Client: The target is a secreted protein from Streptomyces: MKIRRTLTAAVMLGASAVVPTAGAAVAASAPASAARIAAVDCDWDIEGREGIRHMHYKAGATFRGGPYSECDGYKQPNQGWAHATCYYYNPARGTKWFWSPDWTSWVYSGNVTFPYGDEPTRRC

My starting binder is this nanobody: QVQLQESGGGLVQAGGSLRVSCAASGRKKRIFAMAWFRQAPGKEREFLAAMIANVITEYGDSVRGRFTISRDYAKNSVDLQLDGLRPEDTAVYYCAAKTKITIGVGESEFDYWGQGTQVTVSS

Folding the sequences together gives this model.
Amino acid sequence: MKIRRTLTAAVMLGASAVVPTAGAAVAASAPASAARIAAVDCDWDIEGREGIRHMHYKAGATFRGGPYSECDGYKQPNQGWAHATCYYYNPARGTKWFWSPDWTSWVYSGNVTFPYGDEPTRRC
Amino acid sequence: QVQLQESGGGLVQAGGSLRVSCAASGRKKRIFAMAWFRQAPGKEREFLAAMIANVITEYGDSVRGRFTISRDYAKNSVDLQLDGLRPEDTAVYYCAAKTKITIGVGESEFDYWGQGTQVTVSS
């Protein structure tokens, strides 16, 4: 069976930056398999659409199940536009992430811009 | 895990319309995509339509232009509007969901399935 894809998302403009690597806190004496960073939540959805901003993402931006680089996600083949509503700041890693209700997923702040206004100021 | 419940099936005359709905419930788990499939007796399960996140819709070739997938935010459901129904559309209609963040819509992509709702189209 042939499946024809139809993309219905709105399209606008933007820019990007780099995701810092996740840091691990290491136990000094335990076997190396004891990871220092607790398992991250890669299955984190935010309800609602309040505080919408128009976000541009670059080609290669990965939209992930949680606001962590360890989480699997979909790597965008092309630049595009999406809505973003809120941010998550990871103090352990110094990284900021935006929730997109369009993609029901998270994108690293370094891979997006907000050319038509300020980025989201509401914390998720 | 995710539990899916279809509704809205029934008997309809050829040329008529039905709307089938799929509600997700159960233990909270992120759903990335929802889709509709159907299966007539003696046939393979057929992809009909998918809504991937809130941005991509896909349709199977046999139903493009007649069936419309949409999200109903008031009912928190993913619906399939079936227009221009024909006797060959008679089948059990299944809702499916996946949590993996991929845009594929093959049957094996979907891990959660409803029990199905019967749609019967008479002449």

Consultant: All the structures and binding effects we discuss are computed, so treat them as plausible estimates rather than measurements.

Client: How would you classify the effect of lysine in place of the binder's Ile56?

Consultant: Predicted binding increases, and this mutant becomes the reference, the design we build on and compare against. Ile56, in CDR2, rests against the target's Trp103, whereas the lysine finds no steady partner and the binder shifts its pose. The contacts alone don't explain the gain.

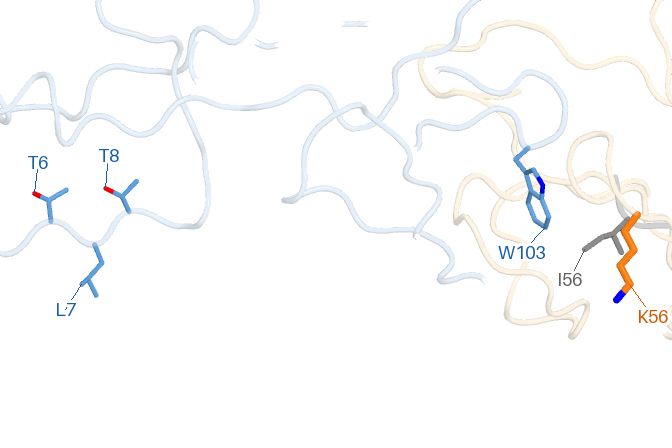
Lysine (orange) in place of the binder's Ile56 (gray), with target residues Thr6, Leu7, Thr8 and Trp103 in blue. Throughout, dashed lines are the polar contacts of just the one model drawn; the text goes by what most predictions agree on, which may be fewer bonds.

Client: Would leucine in place of Ile101, in CDR3, raise or lower binding?

Consultant: Neither; predicted binding is about the same, so Ile101 stays. Isoleucine touches the target's Arg64, Gly73 and Tyr74, and leucine keeps Arg64 and Gly73. A similar hydrophobic side chain apparently serves even without reaching Tyr74.

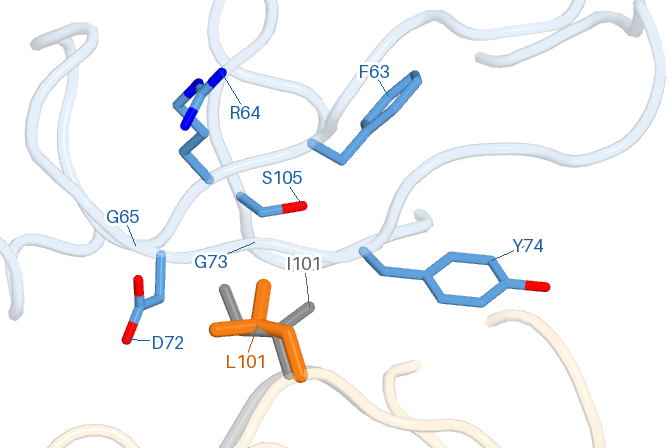
Leucine in place of Ile101, with target residues including Arg64, Gly73 and Tyr74.

Client: Should I prioritize serine in place of Asn54, in CDR2?

Consultant: No, predicted binding falls sharply. Asn54 lies against the target's Asp102, their backbones share a hydrogen bond, and its side chain bonds to the backbone of the target's Pro101. Serine keeps the Asp102 contacts but loses the Pro101 bond, probably because it is too short. A new contact between the binder's Arg30 and the target's Thr104 doesn't compensate.

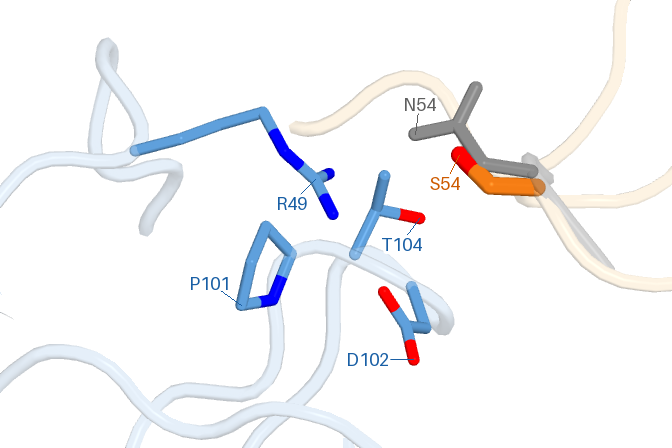
Serine in place of Asn54, with the target's Arg49, Pro101, Asp102 and Thr104.

Client: Does methionine in place of Phe32, in CDR1, weaken or strengthen the grip?

Consultant: It weakens the predicted grip. The phenylalanine ring sits against the target's Trp103, while methionine only grazes Trp103 and Thr104, suggesting that a flexible chain is a poor substitute for a flat ring here. The mutant fares worse even though the binder's Lys29 gains a salt bridge to the target's Asp43, and the binder's Arg30 now meets the target's Gly65 and Trp99.

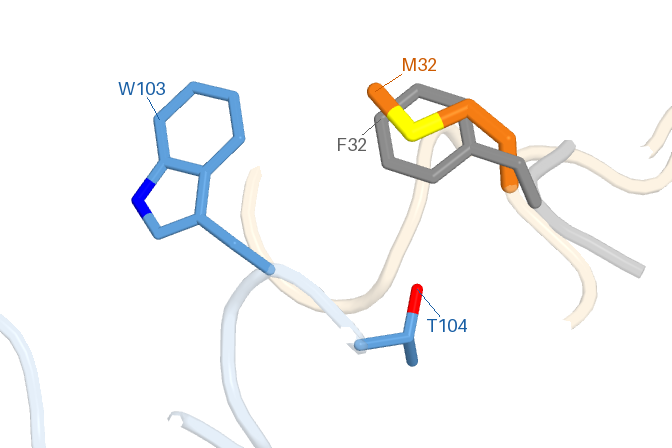
Methionine in place of Phe32, with the target's Trp103 and Thr104.

Client: Which direction does binding move with leucine in place of the binder's Asn54?

Consultant: Steeply downward, by prediction. The mutant has no reliably modelled position on the target, so its contacts are unknown. Leucine is about the size of asparagine but lacks its amide, and so cannot supply the side-chain hydrogen bond to the target's Pro101. That may be the cause.

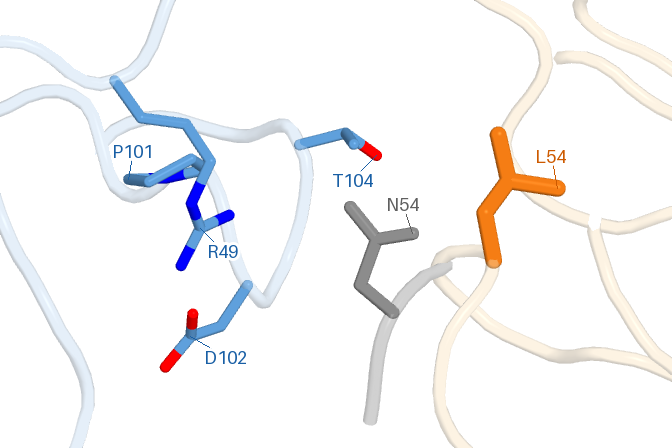
Leucine in place of Asn54, laid onto the reference's pose, with the target's Arg49, Pro101, Asp102 and Thr104.

Client: What is your verdict on alanine in place of Val55, in CDR2?

Consultant: Neutral; computed binding is flat, and Val55 stays. Valine leans on the target's Asp102 and Trp103. Alanine still touches Trp103 and makes a backbone hydrogen bond with Asp102, while the binder's Arg30 gains contacts with the target's Gly65 and Thr104. Valine's extra bulk seems dispensable.

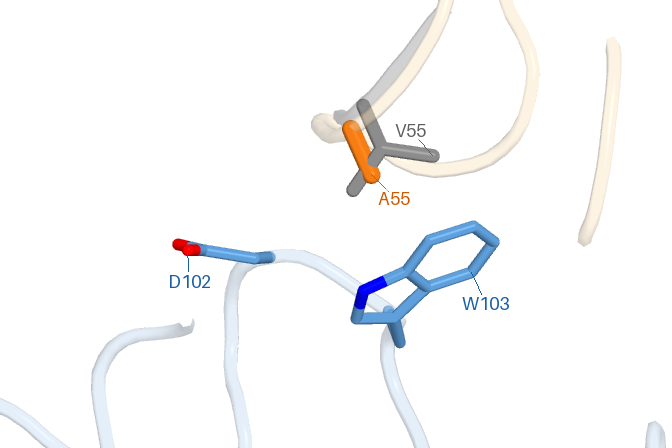
Alanine in place of Val55, with the target's Asp102 and Trp103.

Client: How would you classify threonine in place of Ala53, also in CDR2?

Consultant: As a large decrease in predicted binding. Alanine's methyl group sits against the target's Trp103, and with threonine no dependable pose emerges. I infer that there is too little room for a branched side chain.

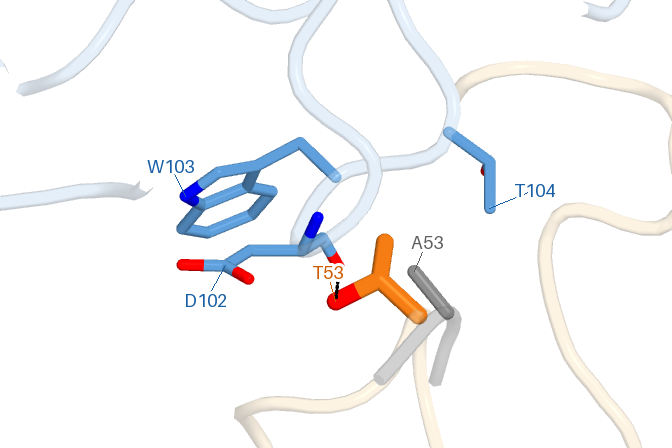
Threonine in place of Ala53, with the target's Asp102, Trp103 and Thr104.

Client: Relative to the reference, would valine in place of Ala53 raise or lower binding?

Consultant: It is expected to lower it greatly. Valine is hydrophobic and might seem a natural partner for the target's Trp103, yet this mutant cannot be placed with confidence either. Valine has threonine's shape without the hydroxyl, which points to bulk rather than polarity as the problem.

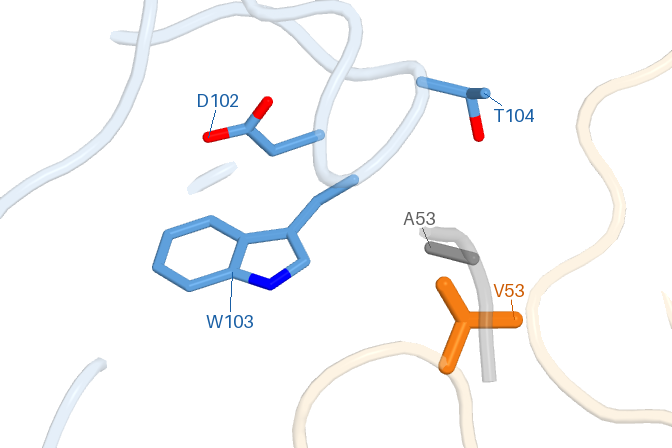
Valine in place of Ala53, with the target's Asp102, Trp103 and Thr104.

Client: Is histidine in place of the binder's Val55 worth prioritizing?

Consultant: No, modelled binding drops a long way. Valine's contacts with the target's Asp102 and Trp103 give way to an uncertain pose. Since alanine is tolerated here, the trouble is probably histidine's rigid, polar ring rather than the loss of valine.

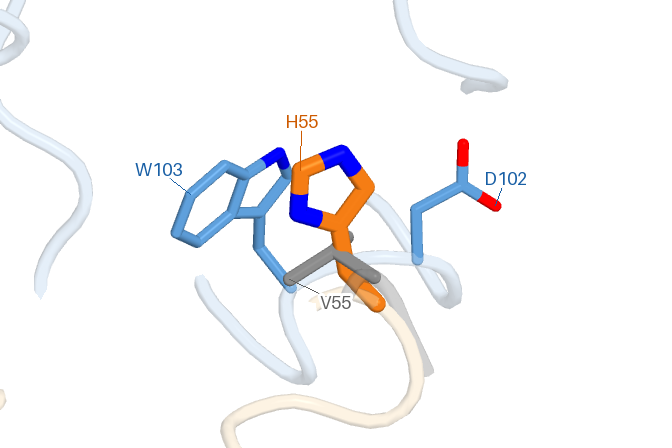
Histidine in place of Val55, with the target's Asp102 and Trp103.

Client: Does leucine in place of Ile103, in CDR3, loosen or tighten the binder's hold?

Consultant: It tightens the predicted hold, and this mutant, which also carries Lys56, becomes the reference. Both side chains lie against the target's Tyr74, but their surroundings rearrange. The binder's Arg30 now touches the target's Gly65 and hydrogen-bonds to its backbone. The binder's Phe32 switches from the target's Trp103 to Tyr74, and the binder's Ile101 lets go of the target's Arg64 and Gly73. Leucine's different branching may let the loops settle better, though no single contact clearly accounts for the gain.

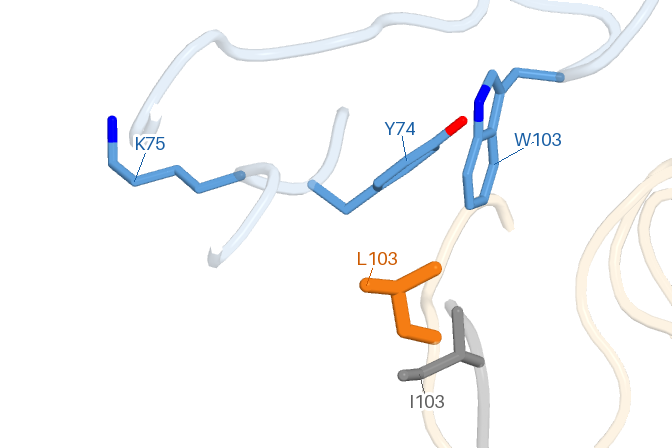
Leucine in place of the binder's Ile103, with the target's Tyr74, Lys75 and Trp103.

Client: Which way does binding go with tyrosine in place of the binder's Phe32?

Consultant: Far downward, in the prediction. In the reference, Phe32 presses on the target's Tyr74, whereas tyrosine only brushes Tyr74, Trp103 and Thr104. The binder's Arg30 loses its bond to the target's Gly65, and the binder's Lys56 loses a contact it has in this reference with the target's Trp103. The added hydroxyl may be hard to accommodate, nudging the ring out of position.

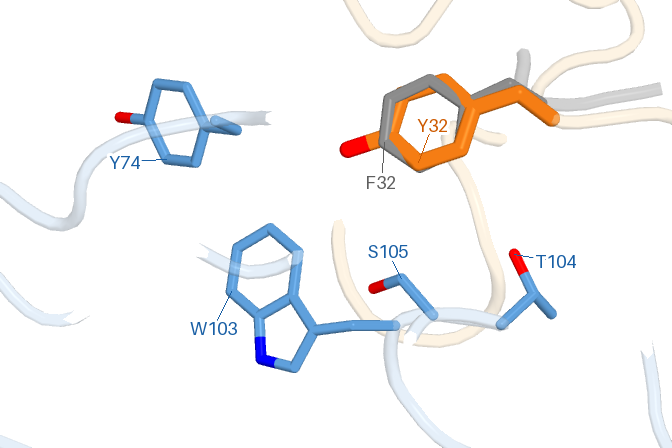
Tyrosine in place of Phe32, with the target's Tyr74, Trp103, Thr104 and Ser105.

Client: What verdict would you give lysine in place of the binder's Leu103?

Consultant: Very unfavourable; predicted binding falls steeply. Like leucine, lysine touches the target's Tyr74. Elsewhere, the binder's Ile101 regains the target's Gly73, and the binder's Lys56 leaves the target's Trp103. These changes hardly explain so large a drop, but a charge may be costly where a hydrophobic side chain sits well.

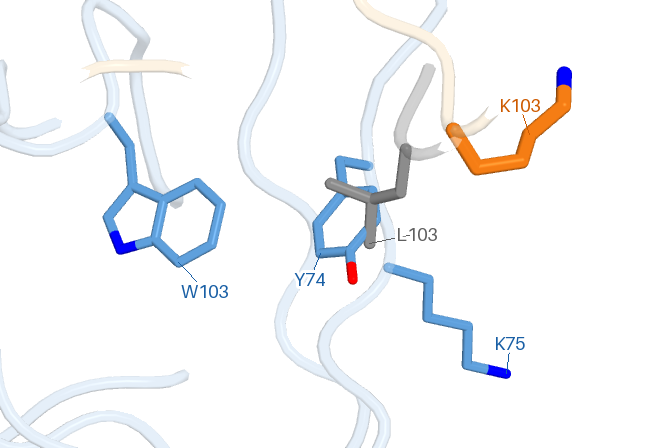
Lysine in place of the binder's Leu103, with the target's Tyr74, Lys75 and Trp103.

Client: Is binding increased, decreased or unchanged with isoleucine in place of the binder's Asn54?

Consultant: Greatly decreased, as modelled. Isoleucine preserves the contact and backbone hydrogen bond with the target's Asp102, but loses the bond to Pro101. Serine shows the same pattern, which strengthens the inference that asparagine's amide is what matters.

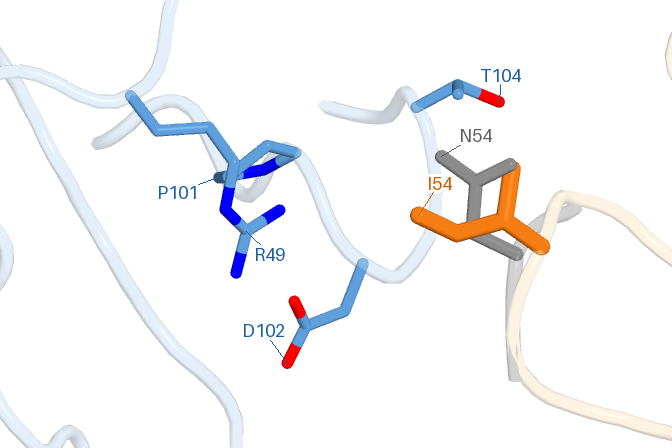
Isoleucine in place of Asn54, with the target's Arg49, Pro101, Asp102 and Thr104.

Client: Would you expect leucine in place of the binder's Val55 to raise or lower binding?

Consultant: Neither; I expect little change, and the reference keeps valine. Leucine touches the same target residues, Asp102 and Trp103. The binder's Arg30 moves its salt bridge from the target's Asp43 to Asp45 and loses its Gly65 bond. The binder's Phe32 returns from the target's Tyr74 to Trp103, and the binder's Ile101 regains the target's Arg64. These exchanges seem to balance.

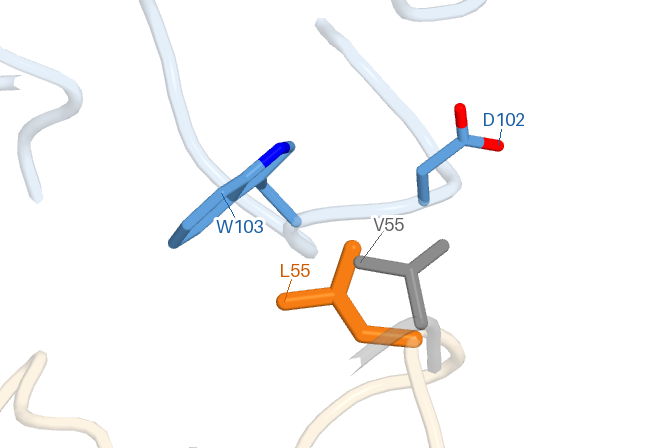
Leucine in place of Val55, with the target's Asp102 and Trp103.

Client: Should I give priority to tyrosine in place of the binder's Ala53?

Consultant: No, computed binding is far weaker. Where alanine fits against the target's Trp103, tyrosine yields no trustworthy pose. As with threonine and valine, crowding is the likely reason.

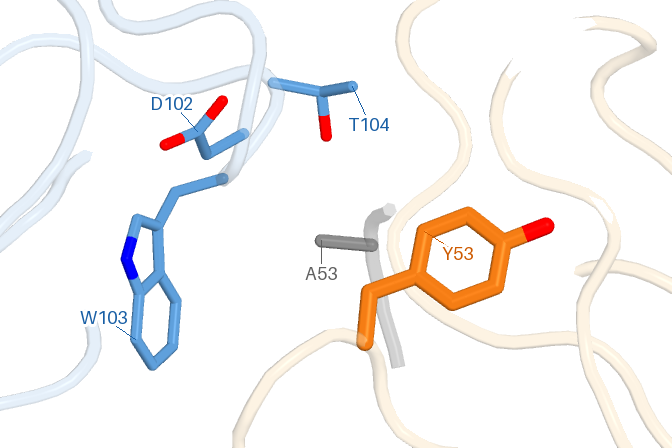
Tyrosine in place of Ala53, with the target's Asp102, Trp103 and Thr104.

Client: Which design comes out best overall?

Consultant: The one with two mutations, lysine in place of Ile56 and leucine in place of Ile103. It is predicted to bind far better than the starting nanobody, with a confidently modelled interface. Its sequence is: QVQLQESGGGLVQAGGSLRVSCAASGRKKRIFAMAWFRQAPGKEREFLAAMIANVKTEYGDSVRGRFTISRDYAKNSVDLQLDGLRPEDTAVYYCAAKTKITLGVGESEFDYWGQGTQVTVSS

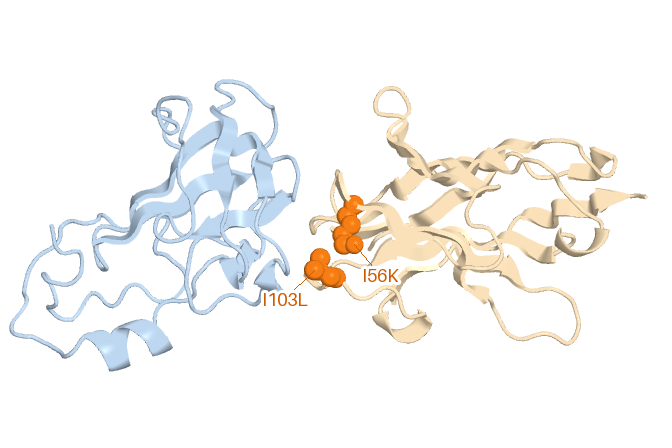
The final complex, with the target pale blue, the binder pale orange, and the binder's Lys56 and Leu103 side chains as orange spheres.

Client: What does this target want from a binder?

Consultant: In CDR2, the predictions favor a small alanine at 53 against the target's Trp103, and asparagine at 54 to hydrogen-bond with the backbone of the target's Pro101 and Asp102. Binder position 55 accepts alanine, valine or leucine, and 56 does better with lysine than isoleucine.

Around the target's Tyr74, they favor hydrophobic binder residues: phenylalanine at 32, isoleucine or leucine at 101, and leucine at 103. The binder's Arg30 forms a salt bridge with the target's Asp43 and bonds to the target's backbone at Cys42, Trp44, Gly65 and Thr104, while the binder's Lys29 also touches Asp43. No mutant tests either position, so their importance is inferred from contacts alone.

In the binder, the predictions argue against enlarging Ala53, replacing Asn54, or placing histidine at 55, methionine or tyrosine at 32, or lysine at 103.